The target is a response regulator transcription factor from Rhodobacterales, possibly a single domain of it: MTAPTDTAARKVMLVESEDSLAHAMDHLATADGHACARLSPGDRILERVASDHPDLLMLDLAHGDRAQMLDACQSIRRNPALADIRILMLQSRGGRLEERRIRALGADGLVSLPFRLEELRAEMRRLLAEQQPVH

The starting binder is a nanobody, numbered sequentially rather than by an antibody scheme: QVQLQESGGGLVQPGGSLRLSCAASGRTFGIYSMSWFRQAPGKEREFVATAPWGSGGTFYADSVQGRFTVSRDNAKNTVYLQMNSLKPEDTAVYYCAIKLLIARGWSRNYWGQGTQVTVSS

This is the structural model for those sequences.
């Protein structure tokens, strides 16, 4: 019998080109008992999402191919088989109009750079709250 | 498939020292890192320290920095946690975790059963 619970692990997928930030994100997810995968630069986001079906997809719009990330978000939301996937976006600080446009595309959460890791941890936990129910 | 065995816990007075061990056996290929966590009664499990196997470094929680030292013996797939200057706040069950790299770039932690550390006068 394992003292840490064998509760249902969630799957967190990262699209993050900055190594140190990707390692911090991986640490946060795995410390909470989740599986974590970081996409390689050559991976196509939608293909990996469709194949692996993460519970949470994290997209760092400040580092990488912003257009592909936003296109993937739209594609995920237009596909009923993928619509349950939660999407958290990270970006450089922007105006409220840009934030509203990102949320309208289907982002469930948004964190602005720079951020404290505790802020990111809290948002990841909020979006995965189905494993930590609120009555 | 992987089995983790923690040992070295016990009762110690404030200011004392303990050395915890965590040995991994069974299916040990693909270990990416080994870490220590702890959980006090009624609290969330918290990170203590990690000893990575690859390009990562050694990391400590702020609450134990300077007092705890992690080391490893790769030949024995064993990680140690030397705990010095122990305080009552360090009382907890200490868990060893490995981060295992699995198919398609996924990783997750696997946990041991824990060893009790009690710091009291």
């Amino acid at each position: 019998m394992t003292a840490p619970t064998d509760t249902a692990a969630r799957k967190v997928m990262l699209v993050e080109s900055e190594d140190s930030l990707a390692h911090a994100m991986d640490h946060l997810a795995t410390a909470d008992g989740h599986a974590c995968a970081r996409l390689s630069p050559g991976d196509r986001i939608l293909e990996r999402v469709a194949s692996d079906h993460p519970d949470l997809l994290m997209l760092d719009l400040a580092h990488g191919d912003r257009a592909q990330m936003l296109d993937a978000c739209q594609s995920i939301r237009r596909n009923p088989a993928l619509a349950d996937i939660r999407i958290l976006m990270l970006q450089s600080r922007g105006g409220r109009l840009e934030e509203r446009r990102i949320r309208a595309l289907g982002a469930d959460g948004l964190v602005s750079l720079p951020f404290r890791l505790e802020e990111l941890r809290a948002e990841m936990r909020r979006l995965l709250a189905e494993q930590q129910p609120v009555h | 498939q992987v089995q983790l065995q923690e040992s070295g816990g016990g009762l110690v007075q404030p200011g004392g020292s303990l050395r915890l061990s965590c040995a991994a056996s069974g299916r040990t290929f693909g270990i990416y890192s080994m870490s220590w966590f702890r959980q006090a009664p009624g609290k969330e499990r918290e990170f203590v320290a990690t000893a990575p196997w690859g390009s990562g470094g050694t990391f400590y929680a702020d609450s134990v920095q300077g007092r705890f030292t992690v080391s490893r013996d790769n030949a024995k797939n064993t990680v140690y946690l030397q705990m010095n200057s122990l305080k009552p706040e360090d009382t907890a069950v200490y868990y060893c975790a490995i981060k295992l790299l699995i198919a398609r770039g996924w990783s997750r932690n696997y946990w041991g059963q824990g060893t009790q550390v009690t710091v009291s006068s």

The site spans target helices carrying Asp26, His27, Thr30, Ala31 and Asp52, and strands carrying Lys11 to Met13 and Ala35 to Ala37. The nanobody meets it mainly through its CDR3 loop, assisted by framework residues. All structures and changes in binding described here are computed, and none has been checked by experiment.

The first trial makes two CDR3 mutations, Arg104Glu and Asn109Tyr. Arg104 forms a salt bridge with target Asp52 and hydrogen bonds with Ser51 and Arg48, while Asn109 bonds to the backbone of target Thr30. Predicted affinity decreases sharply, and the variant cannot be placed reliably. A carboxylate facing Asp52 may be repelled, though the bulky tyrosine could also contribute. The starting design remains the current lead.

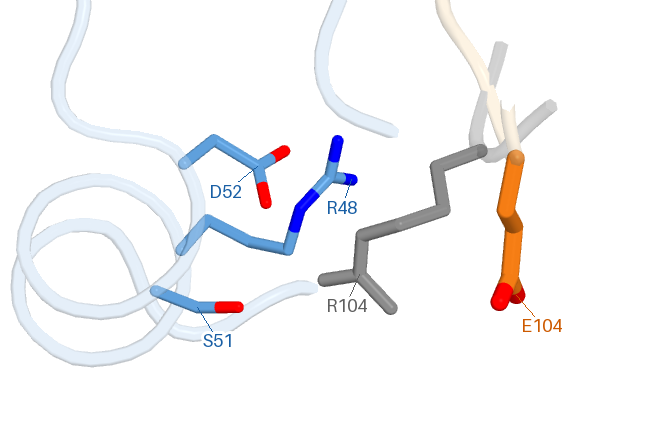
Arg104Glu, with the old side chain in gray, the new one in orange, and target Arg48, Ser51 and Asp52 in blue. In every panel, a dashed line is a polar contact in that particular model; the text counts only contacts that most of the models share.

The second trial is Tyr32Val, in CDR1, where the tyrosine has no consistent contact with the target. Predicted affinity increases, and this variant becomes the current lead. Valine has no consistent contact either, and a few interactions elsewhere disappear, so the contacts do not explain the gain.

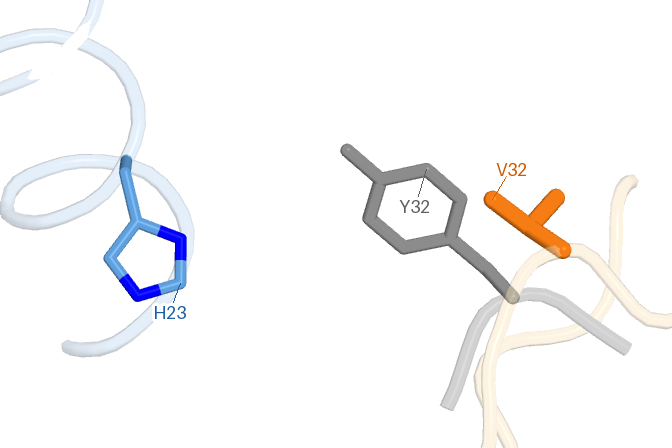
Tyr32Val, shown with target His23.

The third trial pairs Gly105Lys with Ser107Asp in CDR3. Gly105 grazes target Cys36 and Ala37, and Ser107 shares a backbone hydrogen bond with Cys36. There is a large decrease in predicted affinity, with no dependable binding geometry. The loop may need glycine's flexibility, or the aspartate may be repelled by target Asp26.

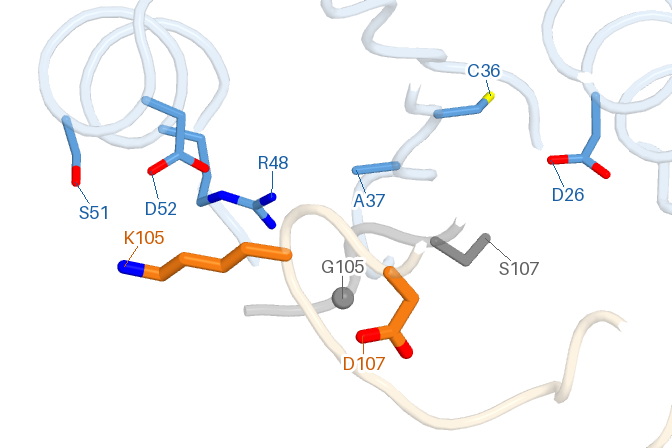
Gly105Lys and Ser107Asp, shown with target Asp26, Cys36, Ala37 and Asp52.

Next come Lys99Ser and Trp106Leu, also in CDR3. Lys99 forms a salt bridge with target Asp26 and a hydrogen bond with Thr30. Trp106 lies across both target strands and hydrogen-bonds to Asp52. Predicted affinity decreases steeply, and no convincing complex emerges. Losing either the charge pair or the broad indole ring could be responsible.

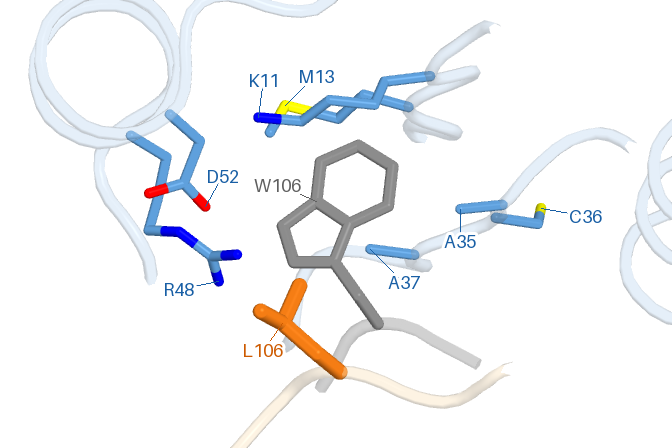
Trp106Leu, overlaid on the current lead's pose, with target Lys11, Met13, Ala35 to Ala37 and Asp52.

The fifth trial combines Ser107Tyr and Arg108Ser. Ser107 has its backbone bond to target Cys36, while Arg108 only brushes the target around Gly33 to Ala35. Predicted affinity increases, and both mutations join the current lead. Tyr107 keeps the backbone bond, hydrogen-bonds to target Asp26, and rests against Asp26, Thr30 and Cys36. Ser108 settles against target Ala35, and binder Lys99 gains a hydrogen bond to target His27. A closer fit of the loop is the likely reason, though neither mutation can be credited alone.

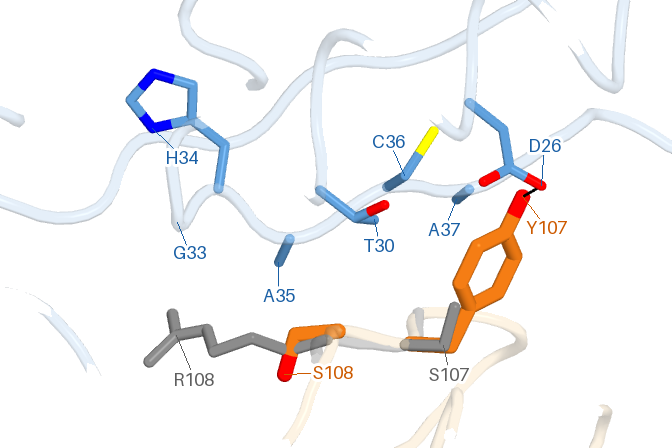
Ser107Tyr and Arg108Ser, shown with target Asp26, Thr30, Ala35 and Cys36.

The sixth trial, Phe59Glu, alters a CDR2 residue that leans on target His23. Predicted affinity is essentially unchanged, so the current lead stays. Glu59 touches target His23 and His27 and hydrogen-bonds to the latter, but binder Phe37, Phe47 and Thr50 each lose a contact with these histidines. The gains and losses plausibly cancel.

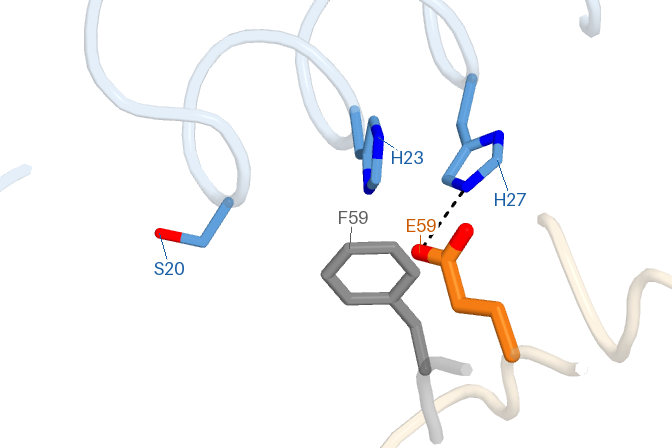
Phe59Glu, shown with target Ser20, His23 and His27.

Phe59Asn then replaces the same ring beside target His23. Here predicted affinity decreases greatly. Asn59 makes no lasting contact, binder Phe47 leaves His23, and binder Thr50 loses its hydrogen bonds to both target histidines. Asparagine is shorter than glutamate and probably cannot reach far enough to compensate.

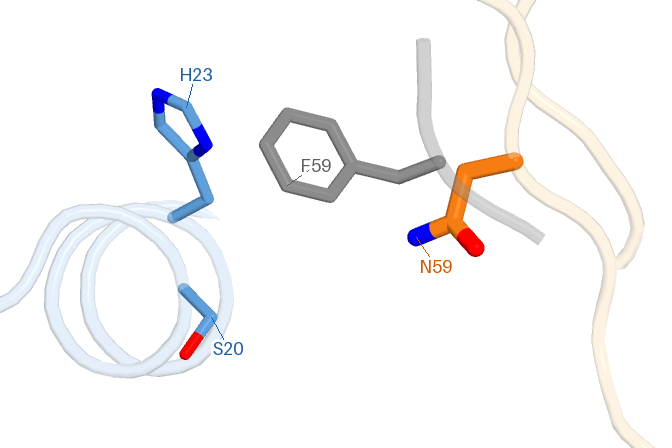
Phe59Asn, shown with target Ser20 and His23.

The eighth trial makes Pro52Val and Ser108Arg. Pro52, in CDR2, has no regular target partner, and Ser108 touches target Ala35. Predicted affinity holds about level, and neither mutation is kept. Val52 also finds no partner, while Arg108 hydrogen-bonds to the backbone of target Gly33. That bond may offset contacts lost at target His23 and His27.

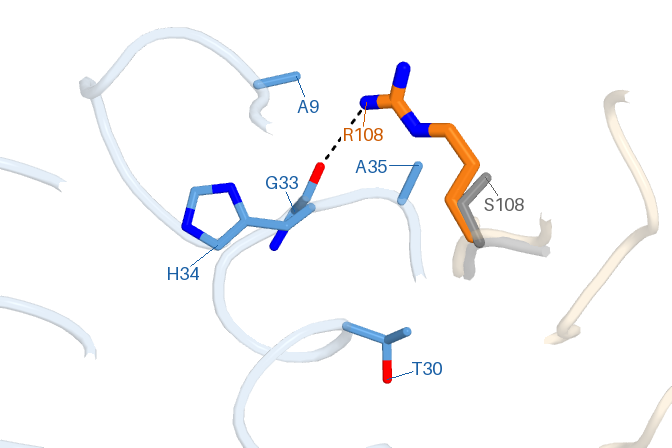
Ser108Arg, shown with target Gly33, His34 and Ala35.

The ninth trial brings Tyr107Lys and Tyr110Phe to CDR3. Tyr107 contacts target Asp26, Thr30 and Cys36, whereas Tyr110 has no stable contact. Predicted affinity increases, making this the current lead. Lys107 retains the backbone bond to Cys36 and forms a salt bridge with Asp26, while Phe110 stays unengaged. Binder Phe47 and Thr50 lose contacts with the target histidines. A second positive charge at Asp26, alongside binder Lys99, seems to outweigh those losses and the tyrosine's packing.

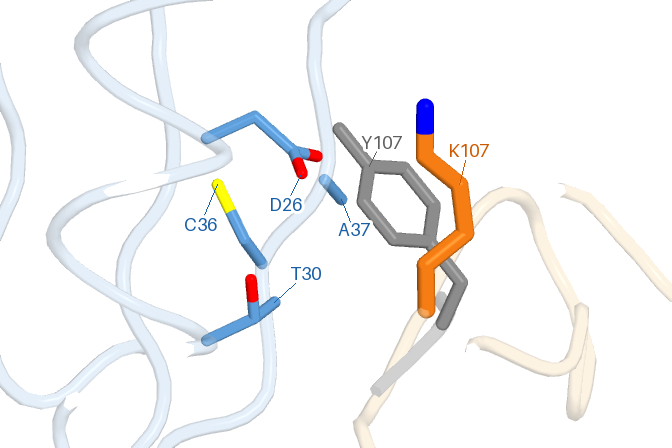
Tyr107Lys, shown with target Asp26, Thr30, Cys36 and Ala37.

The tenth trial, Lys107Tyr, exchanges the lysine paired with target Asp26 while leaving Phe110 in place. Predicted affinity decreases. The tyrosine recovers its earlier contacts, and those to the target histidines return, but the salt bridge is gone. This single change shows that the predictions prefer lysine here, probably for its charge.

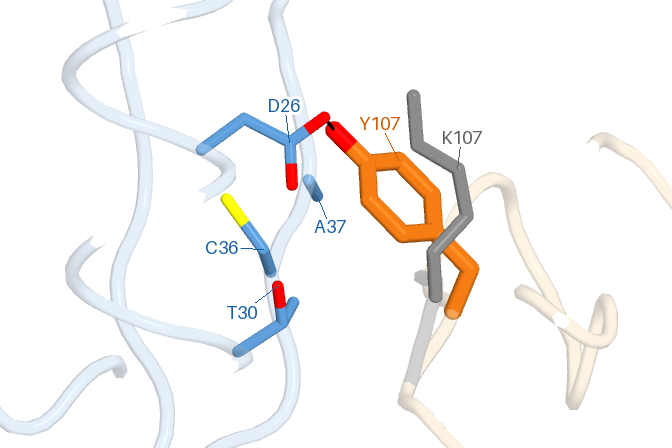
Lys107Tyr, shown with target Asp26, Thr30, Cys36 and Ala37.

Lys107Thr and Ser108Arg follow, replacing the residues that meet target Asp26 and Ala35, respectively. The result is a decrease in predicted affinity. Thr107 hydrogen-bonds to the backbone of target Cys36 but does not engage Asp26, and Arg108 contacts target Gly33 and Ala35. Since Arg108 appears tolerated in the eighth trial, the missing salt bridge is the likelier cause.

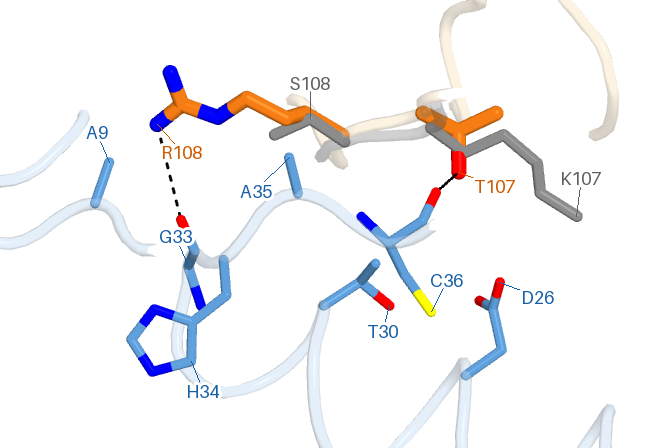
Lys107Thr and Ser108Arg, shown with target Asp26, Gly33, Ala35 and Cys36.

The twelfth trial makes Trp106Val and Lys107Trp. Trp106 covers the target strands, and Lys107 holds target Asp26 and Cys36. Predicted affinity decreases markedly. The binder shifts so that Trp107 occupies much of the old tryptophan site, leaving Val106 without a steady partner. The bonds from position 107 to Asp26 and Cys36 vanish, and binder Lys99 and Arg104 lose contacts too. The patch appears to attract tryptophan, but filling it from the neighboring position disturbs the rest of the loop.

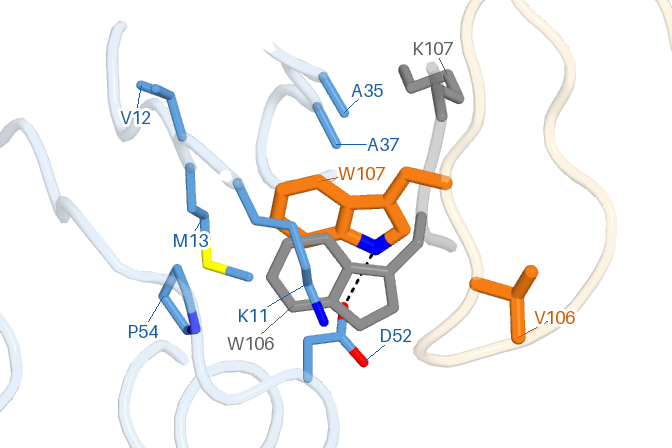
Trp106Val and Lys107Trp, with the current lead overlaid on the variant's pose, beside target Lys11 to Met13, Ala35, Ala37 and Asp52.

The thirteenth trial, Arg104Asp with Trp106Tyr, changes two residues that bond to target Asp52. Predicted affinity decreases by a wide margin. Asp104 loses the salt bridge and the bond to target Ser51, and sets a negative charge beside Asp52. Tyr106 still hydrogen-bonds to Asp52 but misses target Val12 and Met13. Repulsion and reduced packing may both contribute.

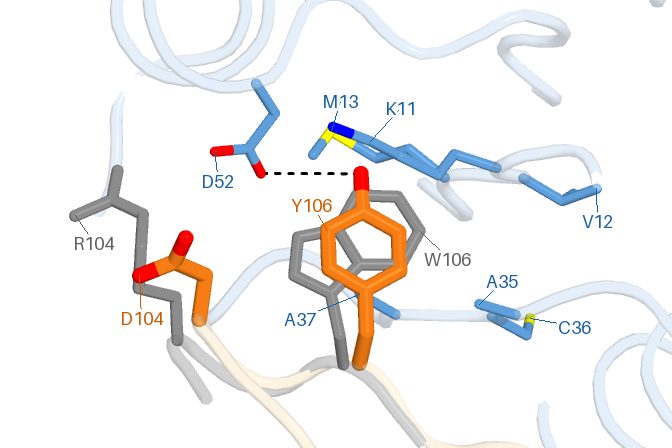
Arg104Asp and Trp106Tyr, shown with target Lys11 to Met13, Ala35 to Ala37 and Asp52.

The fourteenth trial introduces Ser108Asp and Asn109Asp, where the old residues touch target Ala35 and Thr30, respectively. Predicted affinity decreases heavily, and the binder's placement becomes uncertain. Unlike asparagine, an aspartate side chain cannot donate a hydrogen bond to a backbone carbonyl, and added negative charge may suit this site poorly.

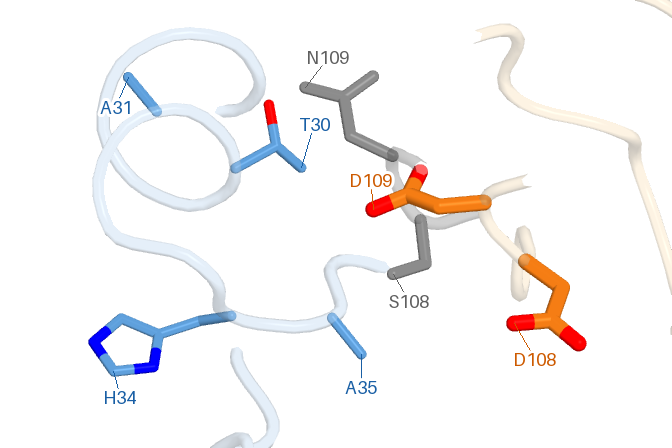
Ser108Asp and Asn109Asp, shown with target Thr30, Ala31, His34 and Ala35.

The fifteenth trial applies Lys107Asn and Ser108Thr to the partners of target Asp26 and Ala35. A large decrease in predicted affinity follows. Asn107 keeps the backbone bond to target Cys36 but offers Asp26 only a neutral hydrogen bond, and Thr108 still touches Ala35. The lost charge probably matters, although these modest contact changes do not fully explain the size of the drop.

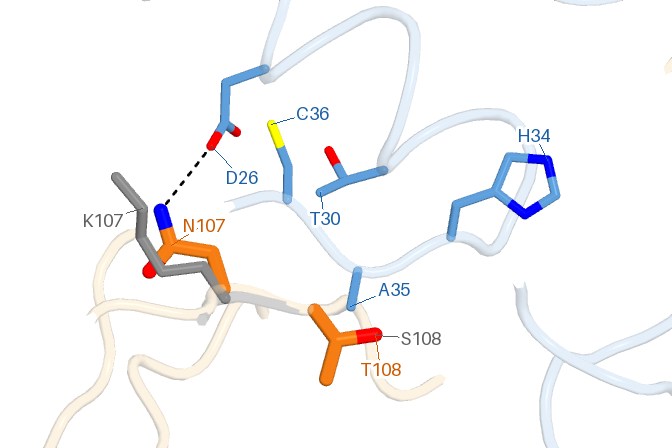
Lys107Asn and Ser108Thr, shown with target Asp26, Thr30, Ala35 and Cys36.

The best design overall comes from the ninth trial and carries Tyr32Val, Ser107Lys, Arg108Ser and Tyr110Phe. Its predicted affinity is far above that of the start, and its interface is modeled with moderate confidence.

Its sequence is: QVQLQESGGGLVQPGGSLRLSCAASGRTFGIVSMSWFRQAPGKEREFVATAPWGSGGTFYADSVQGRFTVSRDNAKNTVYLQMNSLKPEDTAVYYCAIKLLIARGWKSNFWGQGTQVTVSS

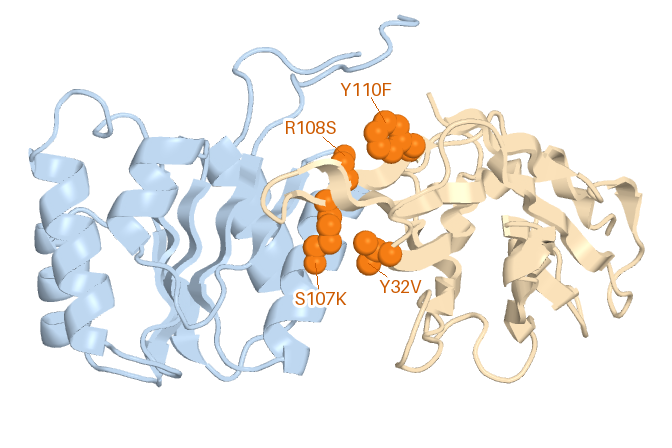
The final complex, with the target in pale blue, the binder in pale orange, and side chains that differ from the start as orange spheres.

Against this target, the predictions favor a CDR3 that combines a large aromatic ring with well-placed positive charges. Binder Trp106 covers the target strands, Arg104 pairs with target Asp52, and Lys99 and Lys107 pair with target Asp26, while the backbone at 107 bonds to target Cys36. Among these, only Lys107 is tested alone; the others are supported by contacts and paired mutations.

Around that core, binder Asn109 bonds to target Thr30, position 108 appears to accept serine or arginine, and framework Phe37, Phe47 and Trp111 cover target His27 and Ala31. Binder Glu44 pairs with target Arg125. Binder position 59 tolerates phenylalanine or glutamate, and valine is favored over tyrosine at 32 for unclear reasons. The predictions argue against acidic residues at 104 and 107 to 109, shrinking or moving the tryptophan, neutral replacements for Lys107, and asparagine at 59.